# A minibinder interface on a Sphingomonadales BLUF domain-containing protein

This site on a BLUF domain-containing protein from Sphingomonadales combines a strand edge, hydrophobic side chains and charges of both signs. A binder has to cover nonpolar surface while satisfying the polar groups it takes out of water.

Target sequence: MLQIVYISTATGTVDTAAILTTSRRNNARDGLTGLLYTNGKRFLQVLEGDIANVERALGRIDADPRHRAMVVLSSRDVNAREFGGWAMAERVAGDDGDAFVARVRALVAQASPSVRATFDGFVQLHRAA

Starting 63-residue minibinder: MVEARIYVYEEKGRVVIELYMKKPGKSKWLFMAKLSAKIEDKEEAFEIFEELYEAYKRIVESL

In silico complex, binder last:
């Protein structure tokens, strides 16, 4: 199966609730697992699943006007899913930055070193050293 | 301490940035990332690479 990791740049205000609703529906339909995160400026997503369904999803994502400048970070053939389902990483009310970072690290703990580094680096951009 | 090799090239209308790193005291180069984007988005691709570089370094140090 195919696993893709990409970052892209938001074109306007990010409506995370709307994105979650649409993405959960589409990914459940297509048997796609992975993780989406946004810091408001950029989107970071890993998607994995059947090659045809992943490629179709990427075509839909590339055409989505809510972002631009898609940069593929990784494209790998994987023997087994590294994610149990599709999720969106969100800070909840009352979370501090350390708790959120720890949650993201747990979500990617079984992923390749490059996927872990990508999510770790991207999430850390919102924290002072 | 961590050594890096960065390869930049263009292929079929895309810019590609490859990153390899070597942990201090080891002899093996590790593949860390291969970024690709449409050539018109080259500036964003480099910006994203720079934003993530330190994170790649930290993960290599923890291996």
């Amino acid at each position: 199966m195919l696993q893709i990791v990409y970052i892209s740049t938001a074109t306007g205000t990010v409506d995370t609730a709307a994105i979650l609703t649409t993405s959960r529906r589409n990914n459940a339909r297509d048997g796609l697992t992975g993780l989406l995160y946004t810091n408001g400026k950029r989107f970071l997503q890993v998607l994995e699943g059947d090659i045809a369904n992943v490629e179709r999803a990427l075509g839909r994502i590339d055409a989505d006007p809510r972002h631009r400048a898609m940069v593929v970070l990784s494209s790998r053939d994987v023997n087994a899913r590294e994610f149990g389902g599709w999720a969106m990483a969100e800070r909840v009310a009352g979370d501090d930055g350390d708790a959120f970072v720890a949650r993201v690290r747990a979500l990617v703990a079984q992923a390749s070193p490059s996927v872990r580094a990508t999510f770790d680096g991207f999430v850390q951009l919102h924290r002072a050293a | 301490m961590v050594e890096a090799r960065i390869y930049v090239y263009e292929e079929k209308g895309r810019v590609v940035i490859e990153l390899y790193m070597k942990k201090p005291g080891k002899s093996k180069w590790l593949f860390m990332a291969k970024l690709s984007a449409k050539i018109e988005d080259k500036e964003e691709a480099f910006e994203i690479f720079e934003e993530l570089y330190e994170a790649y370094k930290r993960i290599v140090e923890s291996l």

All structures and binding outcomes are computed, and none has been checked by experiment. Each step makes substitutions in the parent, the best binder so far. Residues belong to the binder unless marked as the target's.

## The third strand and peripheral contacts

Step 1 makes p.Ala37Gln/p.Leu63Thr, where Ala37 rests on target Val71 and Leu63 on target Pro113. With this pair, predicted binding weakens sharply. Gln37 meets target Ala69 instead, Thr63 loses contact, and the binder shifts, breaking the backbone hydrogen bond from Ser36 to target Val72. Glutamine may be too large here.

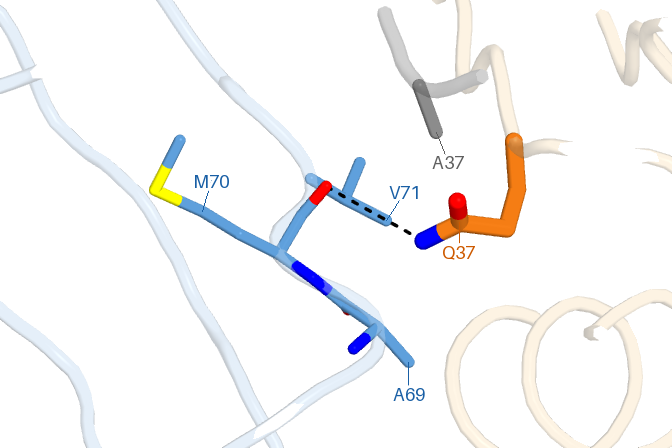
p.Ala37Gln beside target Ala69, Met70 and Val71, with the old side chain gray, the new one orange and target residues blue. Only one of the repeated predictions is pictured each time, with dashes for its possible hydrogen bonds; only those that persist from model to model count as bonds in the text.

Step 2 examines p.Ala37Met/p.Asp41Gln, replacing residues that touch target Val71 and Ala69, respectively. Modelled binding is greatly diminished. The binder cannot be placed reliably, so crowding at position 37 is only a suspicion.

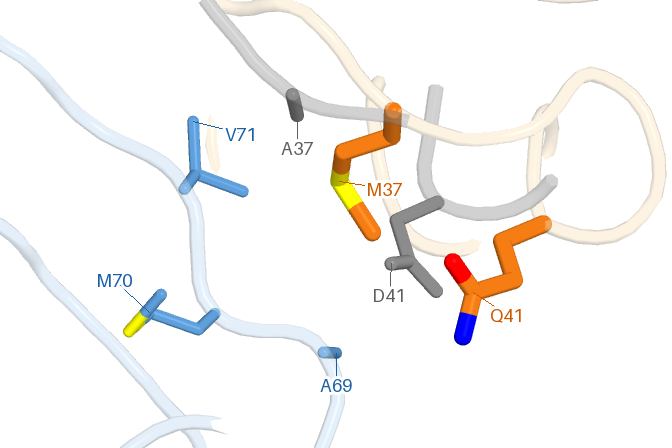
p.Ala37Met/p.Asp41Gln beside target Ala69, Met70 and Val71.

Step 3 introduces p.Arg14His/p.Ala37Glu, where Arg14 grazes target Val72 and Ala37 meets target Val71. With both present, the hold is expected to loosen greatly. No dependable placement emerges; glutamate plausibly brings unwelcome bulk and charge to a nonpolar contact.

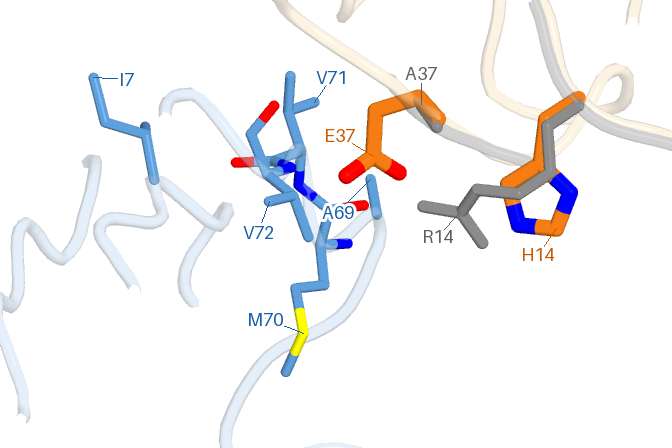
p.Arg14His/p.Ala37Glu laid onto the parent's pose, near target Ile7, Ala69, Val71 and Val72.

## The helix face

Step 4 concerns p.Glu44Pro/p.Leu63Ser. Glu44 forms a salt bridge with target Arg68 and touches target Ala69, while Leu63 meets target Pro113. The variant is predicted to bind much like the parent. Only the contact with target Ala69 survives, suggesting that the others are dispensable.

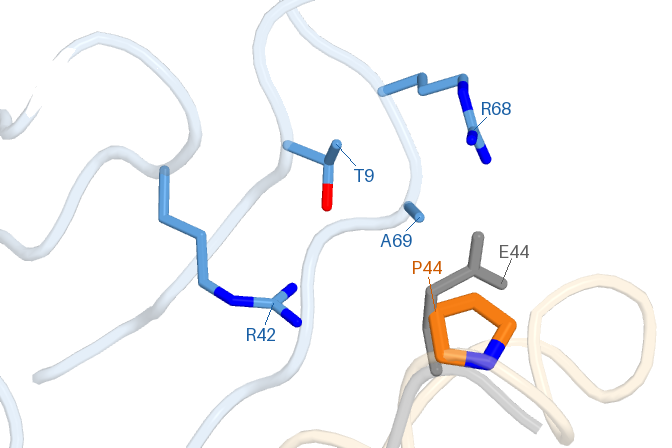
p.Glu44Pro beside target Thr9, Arg42, Arg68 and Ala69.

In step 5, p.Ala45His/p.Ala55Trp replaces alanines lying against target Val71 and Gly121, respectively. The pair weakens computed binding. Both contacts persist, and Trp55 adds target Asp120, Leu125 and a hydrogen bond to the target's Ala117 backbone, but Ile59 loses that alanine. Either ring may disturb how the helix sits.

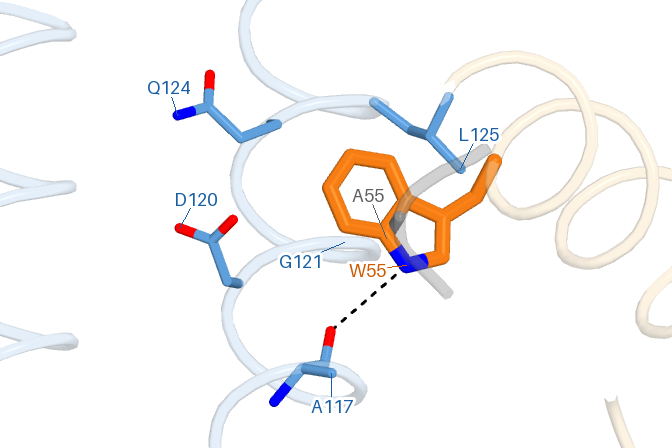
p.Ala55Trp beside target Ala117, Asp120, Gly121 and Leu125.

Step 6 makes p.Ala45Lys/p.Leu63Val at the contacts with target Val71 and Pro113. With these substitutions, predicted binding falls steeply, and the binder's position becomes uncertain. Since losing Leu63 is tolerated in step 4, a charge beside target Val71 is the likelier cause.

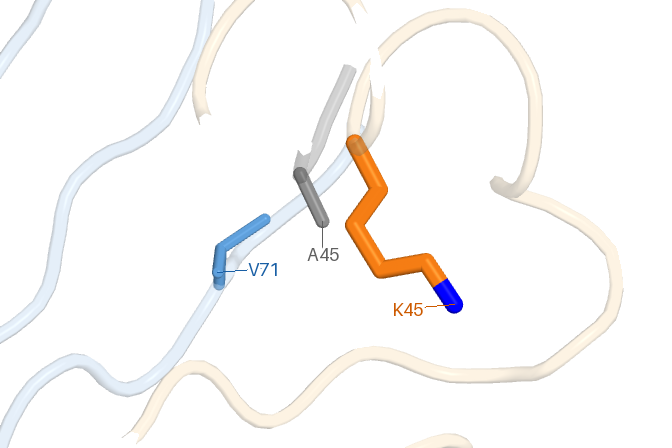
p.Ala45Lys beside target Val71.

Step 7 examines p.Lys34Arg/p.Glu51Tyr. Lys34 skims target Val72, Leu73 and Ser74; Glu51 pairs with target Lys41 and Arg42 and touches target Leu125. Modelled binding is essentially unaffected. Arg34 remains marginal, and Tyr51 keeps only the leucine contact, so the salt bridges appear replaceable.

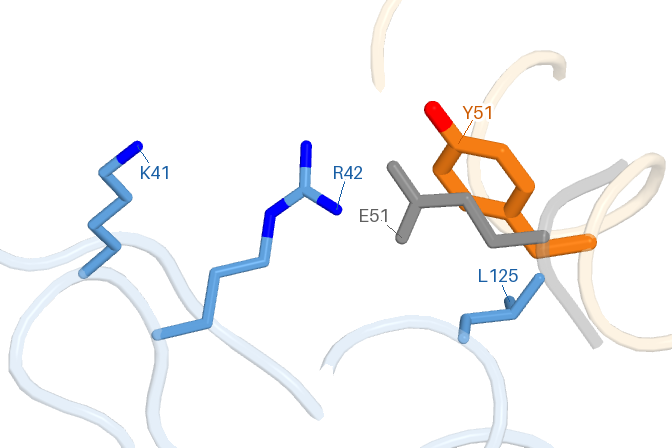
p.Glu51Tyr beside target Lys41, Arg42 and Leu125.

Step 8 introduces p.Glu47Gln/p.Arg58Gln at salt bridges to target Arg42 and Asp120, respectively. With both present, the hold is expected to stay about the same. Gln47 only brushes the arginine and Gln58 has no stable partner. Such bridges may earn little in competition with water.

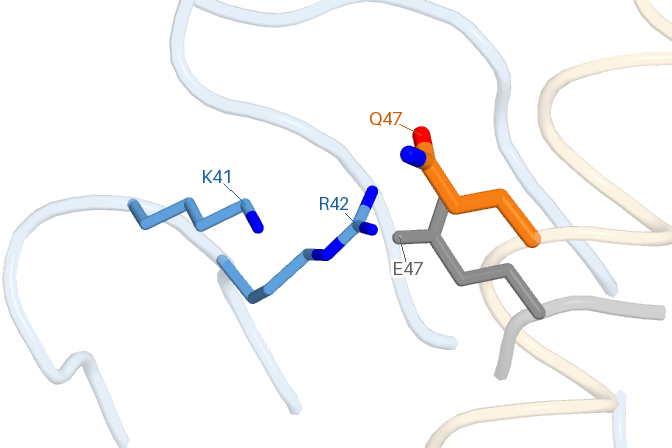
p.Glu47Gln beside target Lys41 and Arg42.

## The strand, connecting loop and adjoining helix

Step 9 concerns p.Met32Val/p.Asp41Trp, where Met32 grazes target Ser114 and Asp41 touches target Ala69. The variant is predicted to bind more tightly and replaces the starting design as parent. Val32 makes no lasting contact, while Trp41 lies against target Arg68 and Ala69. The broad ring probably covers this loop better, although neither substitution is tested alone.

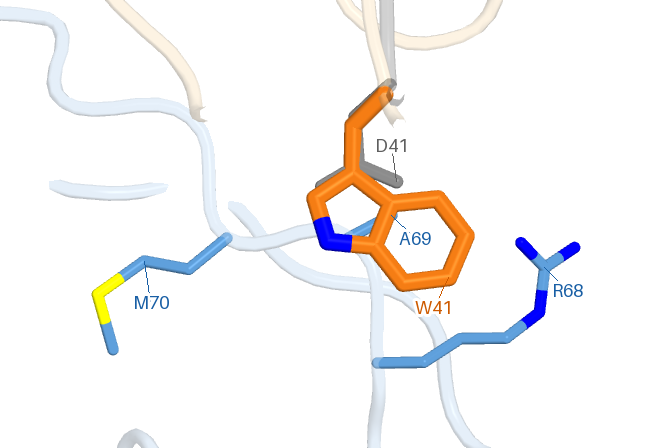
p.Asp41Trp beside target Arg68, Ala69 and Met70.

In step 10, p.Ser36Met/p.Tyr56Ser replaces the serine backbone-bonded to target Val72 and a tyrosine that now lightly touches target Thr118. The pair weakens computed binding. Met36 keeps the bond, Ser56 loses contact, and Ala45 leaves target Val71. Loss of the aromatic ring may unsettle the helix.

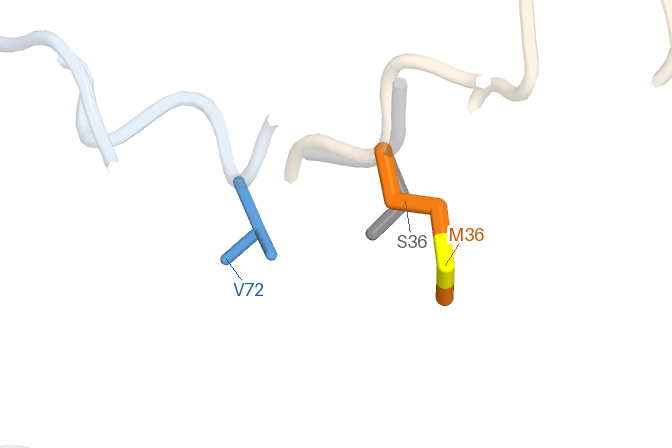
p.Ser36Met beside target Val72.

Step 11 makes p.Glu44Asp/p.Ile48Val. Glu44 engages target Arg68 and Ala69, and Ile48 sits against target Ile7, Arg42 and Val71. With this pair, predicted binding holds steady. Asp44 keeps its contacts and Val48 loses only target Arg42, so the shorter side chains apparently preserve the chemistry needed.

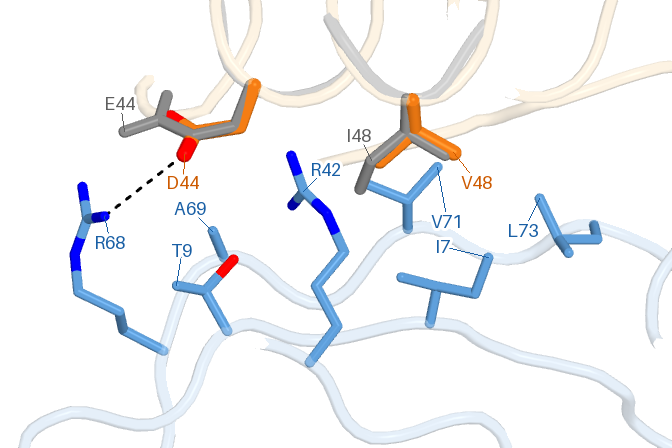
p.Glu44Asp/p.Ile48Val beside target Ile7, Arg42, Arg68, Ala69 and Val71.

## The hydrophobic centre

Step 12 examines p.Ala45Met/p.Leu52Ile, where Ala45 meets target Val71 and Leu52 meets target Leu73 and Phe122. Modelled binding is little changed. Met45 keeps its contact, while Ile52 only just reaches its partners. Position 45 seems to accept a flexible nonpolar chain, though opposing effects could cancel.

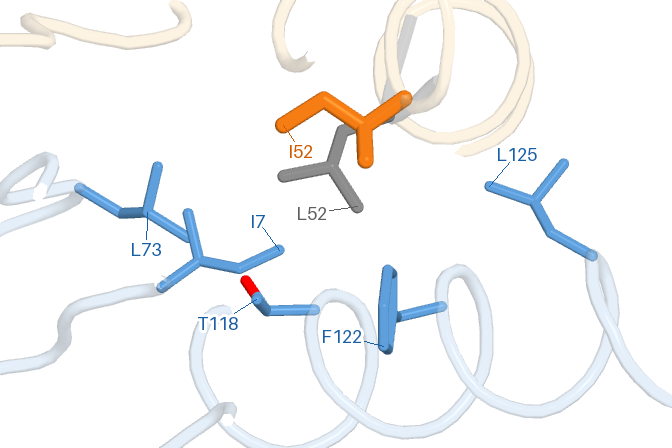
p.Leu52Ile beside target Ile7, Leu73 and Phe122.

Step 13 introduces p.Leu35Trp/p.Ala37Ile. Both original residues touch target Val71, and Leu35 also touches target Leu73. With the pair present, the hold is expected to loosen greatly. Trp35 keeps its partners and Ile37 adds target Ala69 and Met70, but Ala45 and Ile48 lose target Val71, and Leu52 loses target Leu73. A bulkier strand probably lifts the helix away.

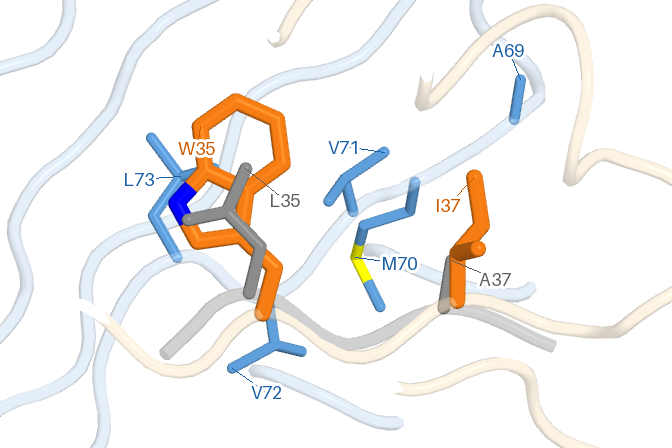
p.Leu35Trp/p.Ala37Ile beside target Ala69 through Leu73.

Step 14 concerns p.Ala37Val/p.Leu52Trp, where Ala37 faces target Val71 and Leu52 faces target Leu73 and Phe122. The variant is predicted to bind far more loosely. Val37 keeps its contact, and Trp52 reaches target Ile7, Leu44, Thr118, Gly121 and Phe122. However, Ala45 leaves target Val71, Glu51 leaves target Leu125, and target Arg42 trades Glu47 for Glu44. Either enlargement could displace the helix.

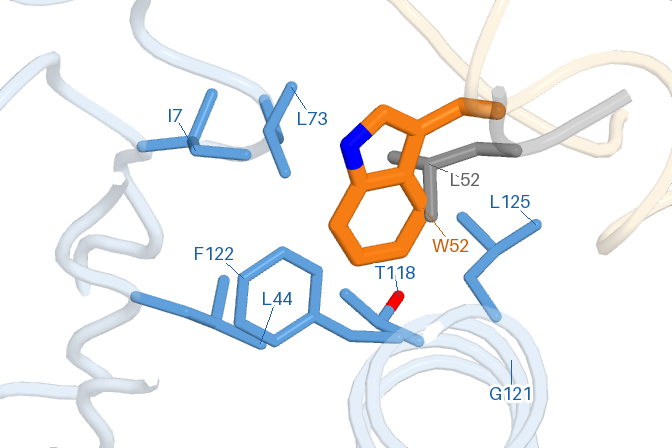
p.Leu52Trp beside target Ile7, Leu44, Leu73, Thr118, Gly121 and Phe122.

## The strand edge and the helix's C-terminal half

In step 15, p.Lys38His/p.Ala55Glu alters a salt bridge to target Asp62 and a contact with target Gly121. The pair leaves computed binding roughly as is. His38 loses the bridge, and Glu55 keeps its contact while approaching the like-charged target Asp120. Water may soften both changes.

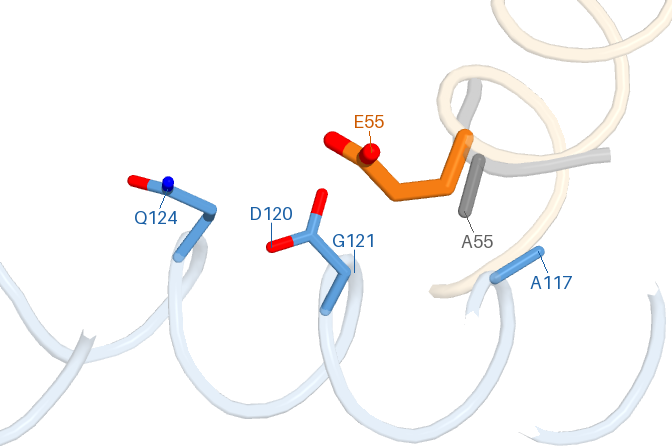
p.Ala55Glu beside target Ala117, Asp120, Gly121 and Gln124.

Step 16 makes p.Lys34Arg/p.Ser36Val, where Lys34 skims the target strand and Ser36 bonds to target Val72. With these substitutions, predicted binding holds steady. Arg34 stays peripheral and Val36 keeps the hydrogen bond, presumably because it involves only backbone atoms.

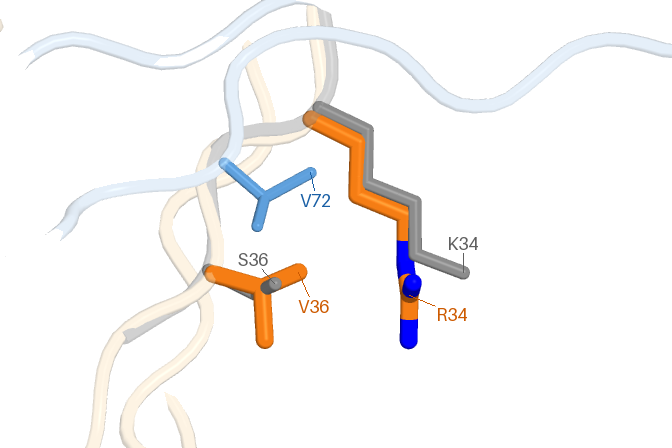
p.Lys34Arg/p.Ser36Val beside target Val72.

Step 17 examines p.Leu35Phe/p.Ile59Met. Leu35 lies against target Val71 and Leu73, and Ile59 against target Ala117. Modelled binding is enhanced, and both substitutions are kept. Phe35 retains its partners and Met59 adds target Pro113. Val32 gains a backbone hydrogen bond to target Ser114, while Leu52 exchanges target Leu73 for Gly121. Fuller nonpolar packing is a plausible cause, but the credit cannot be divided.

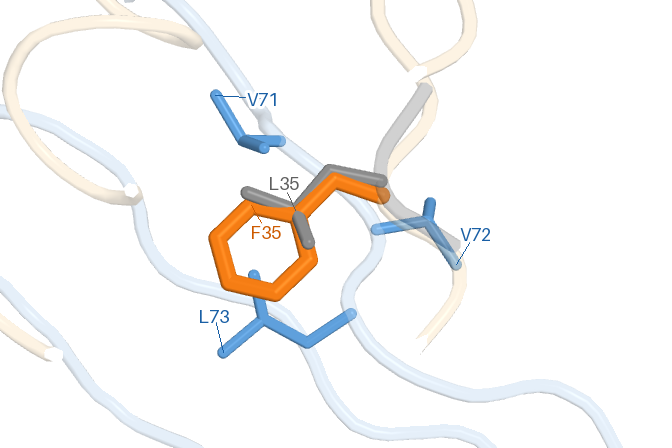
p.Leu35Phe beside target Val71, Val72 and Leu73.

## The whole interface

The best design carries p.Met32Val/p.Leu35Phe/p.Asp41Trp/p.Ile59Met. Its interface is modelled with confidence, and its predicted binding is far better than the starting design's.

Final sequence: MVEARIYVYEEKGRVVIELYMKKPGKSKWLFVAKFSAKIEWKEEAFEIFEELYEAYKRMVESL

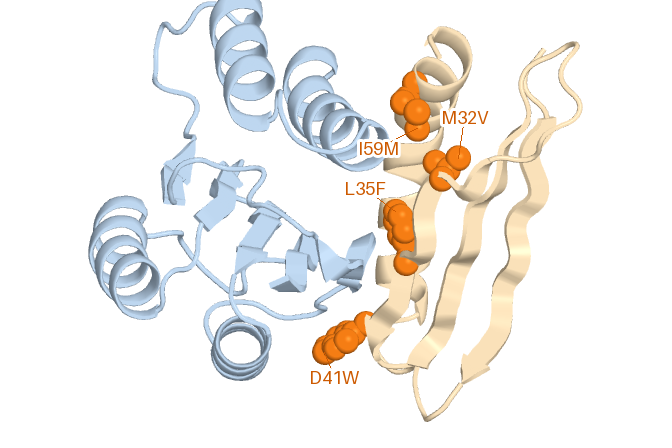
The final complex, with the target pale blue, the binder pale orange and side chains that differ from the start as orange spheres.

The predictions favor a strand paired with target Val72 through the backbone of position 36, surrounded by nonpolar packing: phenylalanine at 35, alanine at 37, alanine or methionine at 45, and aliphatic chains at 48 and 52. On the flanks, they favor designs with tryptophan at 41 over the target loop, and tyrosine at 56 and methionine at 59 against the target helix, though all these preferences come from paired substitutions. The salt bridges at 38, 44, 47, 51 and 58 appear more negotiable.

The predictions disfavor enlarging Ala37 above all, since every variant that does so fares far worse. Lysine at 45 and tryptophan at 35, 52 or 55 are also suspect. Extra contacts seem to help only when the strand and helix both stay seated around target Val71.